# Designing a minibinder against a Peribacillus sporulation protein

A leucine sits near the end of an exposed strand of this Peribacillus sporulation protein, with threonines close by and a patch of lysine and arginine alongside. This is the site addressed by a 90-residue minibinder. All structures and binding effects here come from computer prediction, not measurement.

Target sequence, possibly a single domain: MLLRRYLSQLGIGKAVIDLKLPKVKYGLGERITGEFSIIGGICEQKIKRLECDLVQLDKVNNVQRIFDTTTILTTKFIEEEQEILIPFSFQLPISAALSSEHISYRFNTRLFFDKGVISEDQDIIQIVDQISQEN

Starting binder: QAAARAGGDNWVYFQPVPDPDGDDAAVYRVYFYRGDDRRPIRPATIRVDPDADVDELADELLEVFEEAFGDVDEEVVEEFLEAVRERRRQ

Structure prediction before any mutation:
């Protein structure tokens, strides 16, 4: 039905994205692995790209800074209610402020479709000192 | 070998890296430099799916570079896409 496609172009019933991470705490220089789960919406949509930013928020000064970005360029379609899993790998910087009361970190994920439609997800992580790590 | 571009006050350096997932995707570590600053603004990683139609990616890649850099010459996008095409032929 043309109504579903029209609503999707307005962002209603769009596919959703979720970044799945195995843990919340990571050390400086650690390589984070996980996966994106994309679940199709009410109709087929063309995926244009996926961007995942590591964002620092300095809460004292209310300043956000992007430390690094991973972008996946694709020309794939996602079908209604289809699940697509995309591997996630991200190299944390070797030098940065640790997470604290004043400094927070998150992954900000944006999935871009045609016609300017975007789905977003945010995942808070903690960057900690690697004093006590188990293999 | 990474492609280097010099022009105006800004330039972009593309470093090919192995696909960590083993899917033969073209993956690049990208560094954005502004003016005479020798430190990059920030790095980025761009992964081009192996099945992606490279000829359809120009507008998206332009948006990616403009987000990172502001104004970008279209020749930078074309150089990146040609690097992807050459890598796929290997």
């Amino acid at each position: 039905m043309l109504l579903r496609r029209y609503l999707s172009q307005l962002g209603i019933g769009k596919a959703v994205i979720d970044l799945k991470l195995p843990k919340v705490k990571y050390g400086l220089g650690e390589r984070i692995t996980g996966e994106f789960s994309i679940i199709g919406g009410i109709c087929e949509q063309k995926i244009k790209r996926l961007e995942c930013d590591l964002v620092q928020l300095d809460k004292v000064n209310n300043v956000q800074r992007i430390f690094d970005t991973t972008t996946i360029l694709t020309t794939k379609f996602i079908e209604e209610e289809q699940e697509i899993l995309i591997p996630f790998s991200f190299q944390l910087p070797i030098s940065a402020a640790l997470s604290s009361e004043h400094i927070s970190y998150r992954f900000n994920t944006r999935l871009f479709f045609d016609k300017g439609v975007i789905s977003e997800d945010q995942d808070i992580i903690q960057i900690v000192d690697q004093i006590s790590q188990e293999n | 070998q990474a492609a280097a571009r010099a022009g105006g006050d800004n330039w972009v350096y593309f470093q090919p890296v192995p696909d960590p997932d083993g899917d033969d995707a073209a993956v690049y570590r990208v560094y954005f430099y502004r003016g005479d600053d020798r430190r990059p603004i920030r790095p980025a990683t761009i992964r081009v799916d192996p099945d992606a139609d490279v000829d359809e990616l120009a507008d998206e890649l332009l948006e990616v570079f403009e987000e990172a850099f502001g104004d970008v010459d279209e020749e930078v996008v074309e150089e990146f896409l040609e690097a992807v095409r050459e890598r796929r032929r290997q």

The binder's fourth strand pairs with the target strand, with binder T45, R47 and D49 making backbone hydrogen bonds to target T69, T71 and L73. The binder's helix lies over target L73 and the neighbouring charges. Every mutation below is in the binder, and each mutant is compared with the running best, initially the starting design.

## The helix and the charged patch

Is there any binding benefit from E63A?

Prediction: Yes, a benefit. The binder's helical glutamate forms a salt bridge with target R49, which alanine only grazes. Losing that bridge does not explain a gain, though alanine favors helices and may relieve crowding among the binder's acidic residues. This mutant becomes the running best.

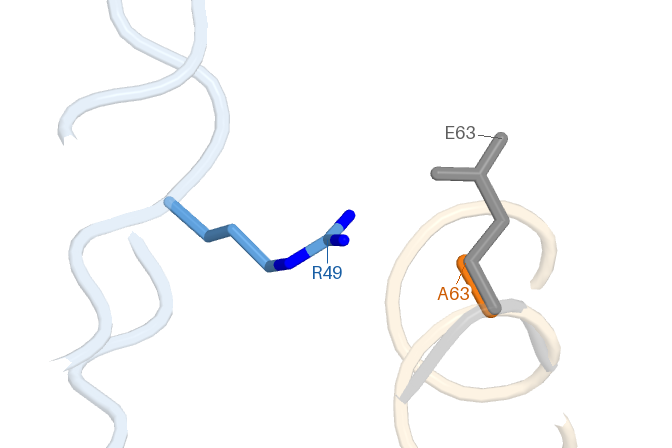
E63A beside target R49, with the old side chain in gray, the new one in orange and target residues in blue. Dashes in these pictures mark polar contacts in a single prediction; the description keeps to bonds found in a majority of the models.

How does A3L with V12I and A63E rate: helps, hurts or neutral?

Prediction: Neutral. Binder positions 3 and 12, in the first two strands, make no lasting target contact before or after. Glutamate at 63 restores the bridge to target R49, and binder E60 gains packing there, yet nothing improves. The running best keeps A63.

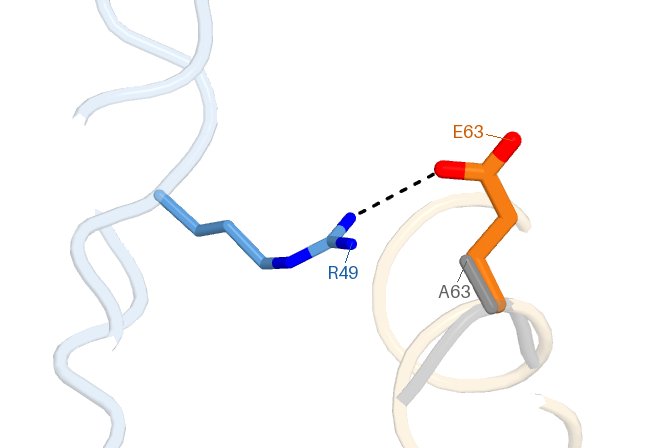
A63E beside target R49.

Could R47K with E60D strengthen binding?

Prediction: Yes, it likely does. On the binder's pairing strand, lysine keeps arginine's backbone bonds to target T71 and L73 and its packing against I72. In the helix, the shorter aspartate retains salt bridges to target K48 and R49 and now packs against both, while binder V64 loses touch with R49. Neither mutation can be credited alone, and both enter the running best.

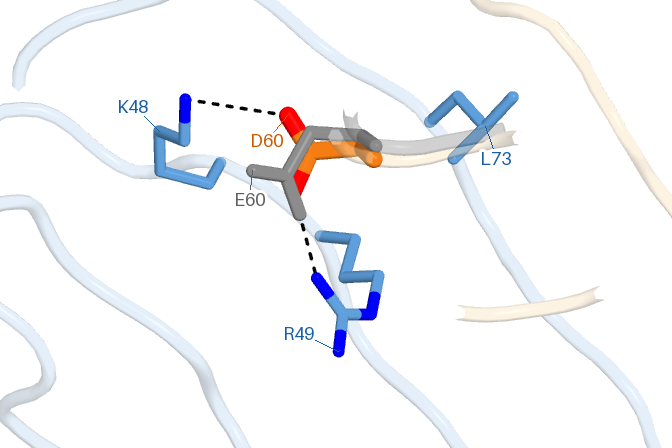
E60D with target K48, R49 and L73.

Would D24G, E67R and F69L together be worth keeping for binding?

Prediction: Yes, binding improves. Binder positions 24, in a loop, and 69, in the helix, stay clear of the target. Binder E67 bridges to target R110 but lies near the like-charged E51. Arginine reverses this, bridging to target E51 and D53 while sitting near R110. Binder P43 also gains contact with target D68. The new charge pairing could contribute, but it is not isolated here. All three mutations are carried forward.

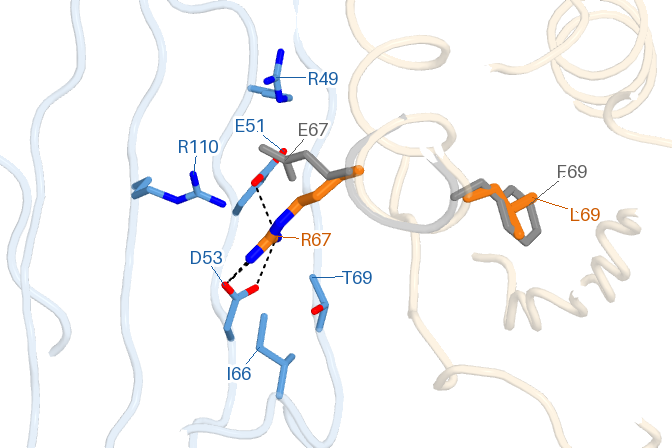
E67R and F69L, with target residues including E51, D53 and R110.

## The pairing strand and its surroundings

What is the binding consequence of R42H?

Prediction: Essentially unaltered binding. Both side chains rest against target I66 from the binder's fourth strand, suggesting that this contact does not need arginine's length or full charge. R42 stays.

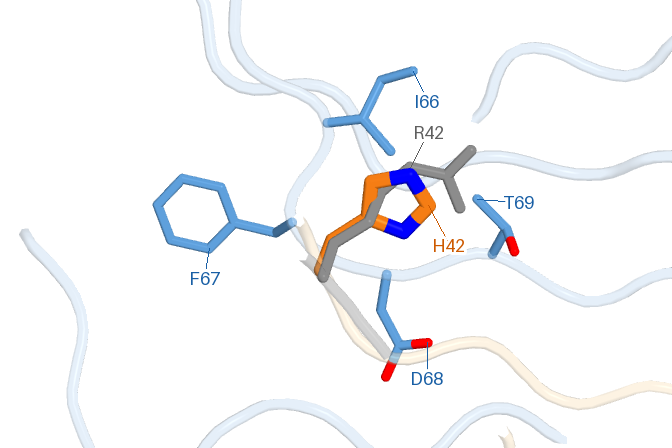
R42H near target I66, F67, D68 and T69.

Is there any binding benefit from K47I, V48R and R67N?

Prediction: None; the combination is a severe liability. Binder I47 preserves the backbone bonds and the packing on target I72, and position 48 only brushes target L73 either way. Asparagine at 67 gives up the bridges to target E51 and D53, and binder P20 and D21 lose their contacts with target S89 and P87. Replacing a strand valine with a long, charged arginine may disturb the binder's fold, but the blame cannot be assigned. The mutant is dropped.

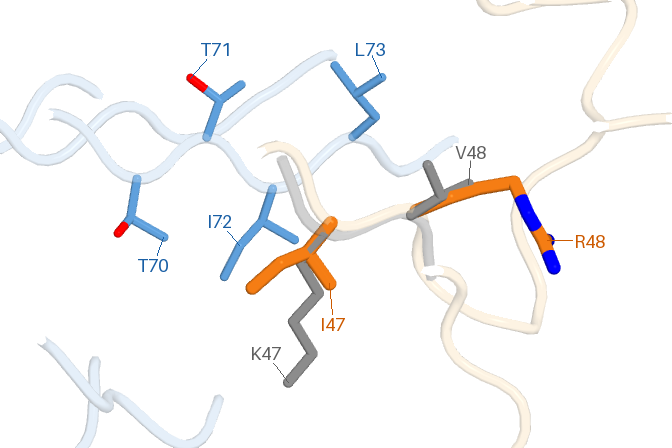
K47I and V48R along target T70, T71, I72 and L73.

Does D49L help, hurt or make no difference?

Prediction: No real difference. In the loop after the pairing strand, binder D49 hydrogen-bonds to target T74 and bridges to K76. Leucine instead packs against target I72 and T74, keeping the backbone bond to L73. Binder D51 takes over the polar contacts and adds a backbone bond with target T75, which may compensate. D49 stays.

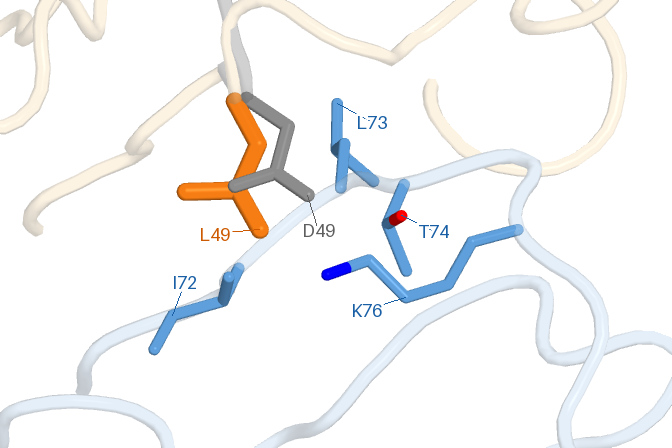
D49L with target I72, L73, T74 and K76.

Could I41V with R67E boost binding?

Prediction: No, binding likely stays level. Binder strand position 41 has no persistent target contact with either residue. Glutamate at 67 trades bridges to target E51 and D53 for bridges to R49 and R110, with E51 now a like-charged neighbour. This mixed patch apparently offers partners for either charge. The running best is unchanged.

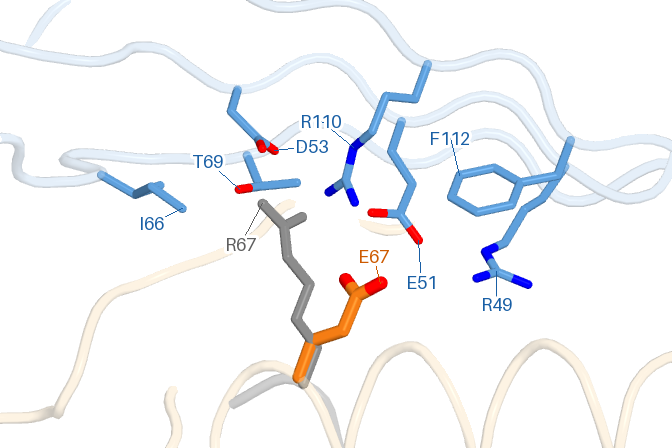
R67E among target residues including R49, E51, D53 and R110.

Would W11E with P20D be worth adopting?

Prediction: Not especially; binding barely changes. Binder strand position 11 remains out of contact. At loop position 20, proline's packing on target S89 gives way to a salt bridge with target R31, and binder D21 gains a hydrogen bond to S89. Such peripheral polar contacts may only repay the cost of shedding water. Neither mutation is kept.

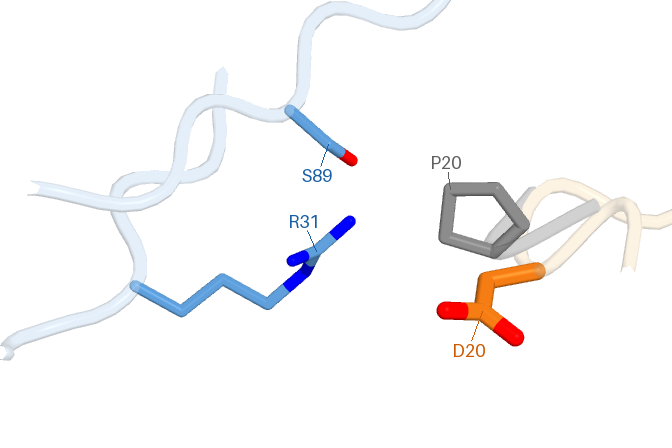
P20D with target R31 and S89.

## The helix face

What does D60W mean for binding?

Prediction: Reduced binding. Tryptophan packs against target K48, T74 and T75, but forfeits aspartate's salt bridges to K48 and R49. A bulky, uncharged ring seems a poor match for this basic patch, despite the surface it covers. D60 stays.

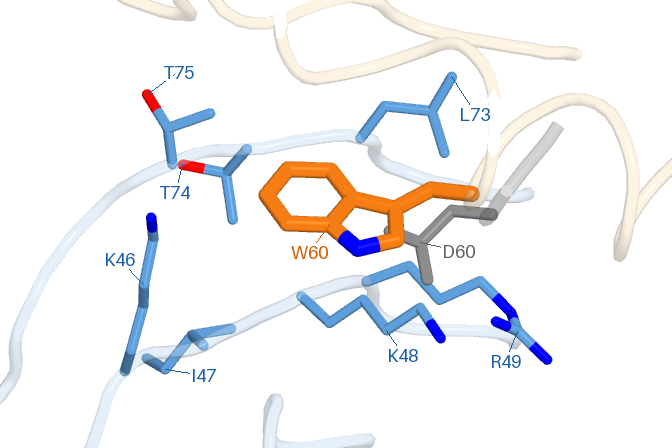
D60W among target residues including K48, R49, T74 and T75.

Does P43L with D60S bring any binding benefit?

Prediction: No benefit, no harm. On the binder's strand, leucine loosens proline's contact with target D68. Serine at 60 loses both salt bridges and makes only glancing contact with target K48, R49 and L73. The bridges therefore look dispensable in this combination, suggesting that bulk is part of tryptophan's problem. The running best stands.

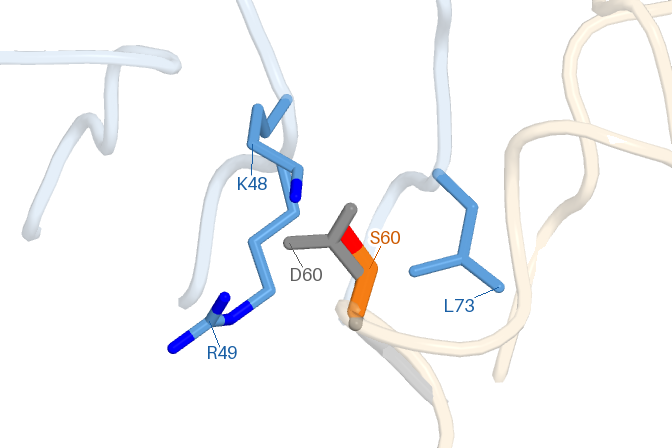
D60S with target K48, R49 and L73.

How do I46V, D60Q and L61I rate together?

Prediction: They hurt. Binder V46 still packs against target L73 from the strand, and I61 meets it more closely than leucine does from the helix. Glutamine at 60 keeps packing on target K48 but replaces the bridges with a hydrogen bond to R49. Since serine is tolerated in the preceding mutant, lost charge may not be the whole cause; reshaped packing around target L73 could also matter. None is retained.

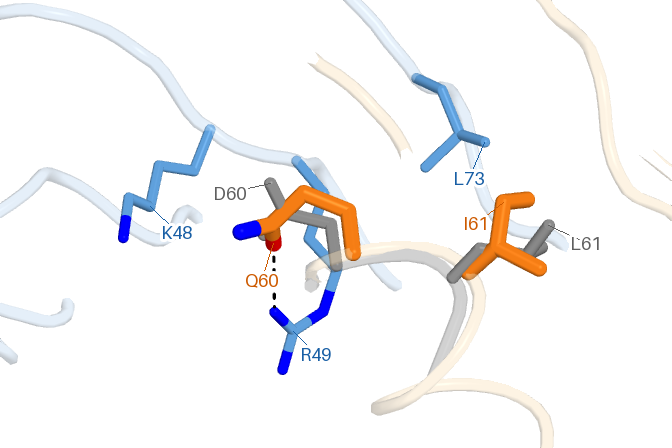
D60Q and L61I with target K48, R49 and L73.

Could E56R improve binding?

Prediction: No, it likely stays about the same. The binder's glutamate bridges to target K46 and packs against T75. Arginine loses both contacts and places a positive charge near K46. The contacts do not explain this tolerance, although water may screen the repulsion. E56 stays.

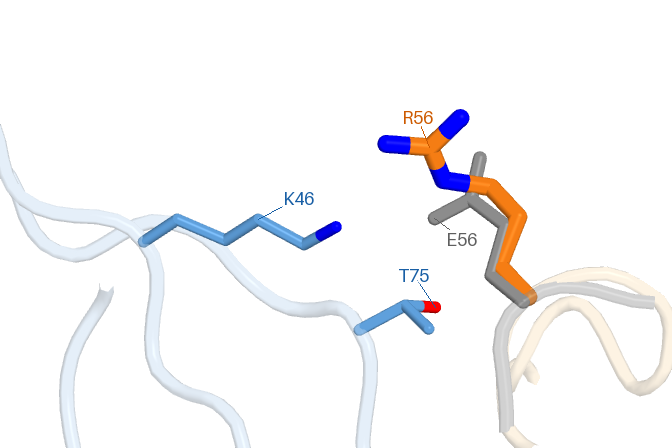
E56R with target K46 and T75.

Would G7S, P43T and D60E be worth keeping?

Prediction: Not particularly; binding hardly moves. Binder position 7 stays off the interface. Threonine at 43 swaps packing on target D68 for a hydrogen bond, and binder A44 gains contact with target T69. Glutamate at 60 keeps both salt bridges but packs only against target K48. Either acid appears workable here, and the running best is unchanged.

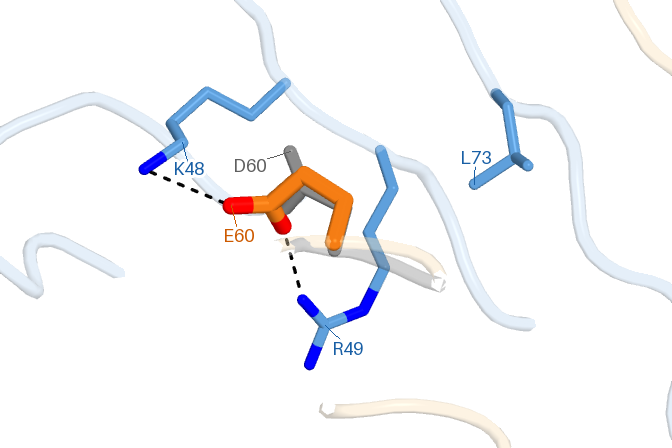
D60E with target K48, R49 and L73.

How does R67D affect binding?

Prediction: It is largely unaltered. The short aspartate makes no stable target contact, so the bridges to target E51 and D53 vanish at no evident cost. This weakens the case that those bridges drive the gain from D24G, E67R and F69L, or that their loss explains the steep fall with K47I, V48R and R67N. R67 stays.

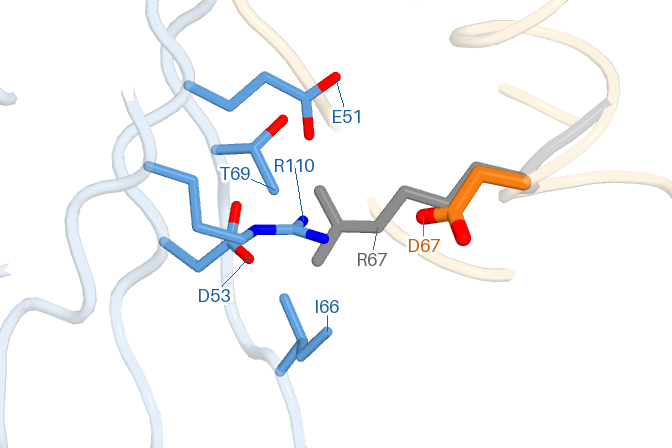
R67D near target residues including E51, D53 and R110.

Is there any binding benefit from L61F?

Prediction: None; it is a liability. Phenylalanine packs against target L73, which the binder's leucine only skims. Nearby contacts shift: binder D49 loses its hydrogen bond to target T74, binder D51 engages target T75 and K76, and binder E56 gains a backbone bond with target K48. The larger ring may strain the packing between the binder's helix and sheet. L61 stays.

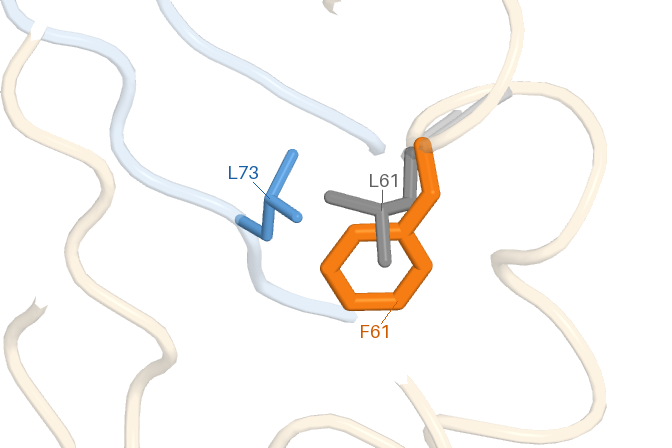
L61F beside target L73.

## The loop beside target T74

Is D49A helpful, harmful or neutral?

Prediction: Neutral. Alanine loses the hydrogen bond to target T74 and the bridge to K76, but keeps packing on T74 and the backbone bond to L73. As with leucine, the backbone seems to matter more than the side chain. D49 stays.

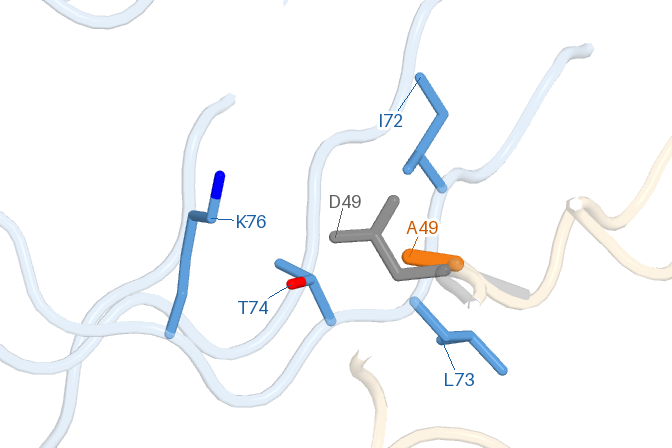
D49A with target I72, L73, T74 and K76.

## What the target wants

The overall best design carries D24G, R47K, E60D, E63A, E67R and F69L. It is predicted to bind far better than the starting design, with a confidently modelled interface.

Final sequence: QAAARAGGDNWVYFQPVPDPDGDGAAVYRVYFYRGDDRRPIRPATIKVDPDADVDELADDLLAVFERALGDVDEEVVEEFLEAVRERRRQ

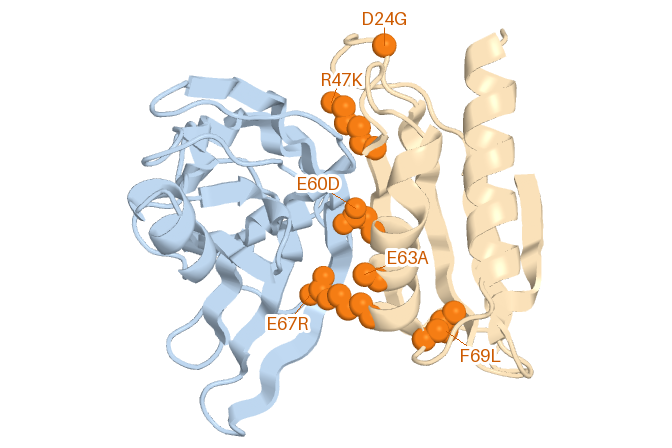
The final complex, with the target in pale blue, the binder in pale orange and side chains that differ from the start as orange spheres.

The predictions favor a binder strand whose positions 45, 47 and 49 pair through the backbone with target T69, T71 and L73. Binder I46 and L57 supply aliphatic packing against target L73, with leucine preferred at neighbouring position 61. Lysine at 47 and valine at 48 are the safest choices along the strand.

Opposite target K48 and R49, the predictions favor an acidic or small side chain at binder position 60, with alanine a good choice at 63. Binder positions 20, 42, 43, 49, 56 and 67 tolerate substitutions, and extra salt bridges around the rim bring no dependable gain. The changes to avoid are bulky aromatics at 60 or 61, the combination of I46V, D60Q and L61I, and above all K47I with V48R and R67N.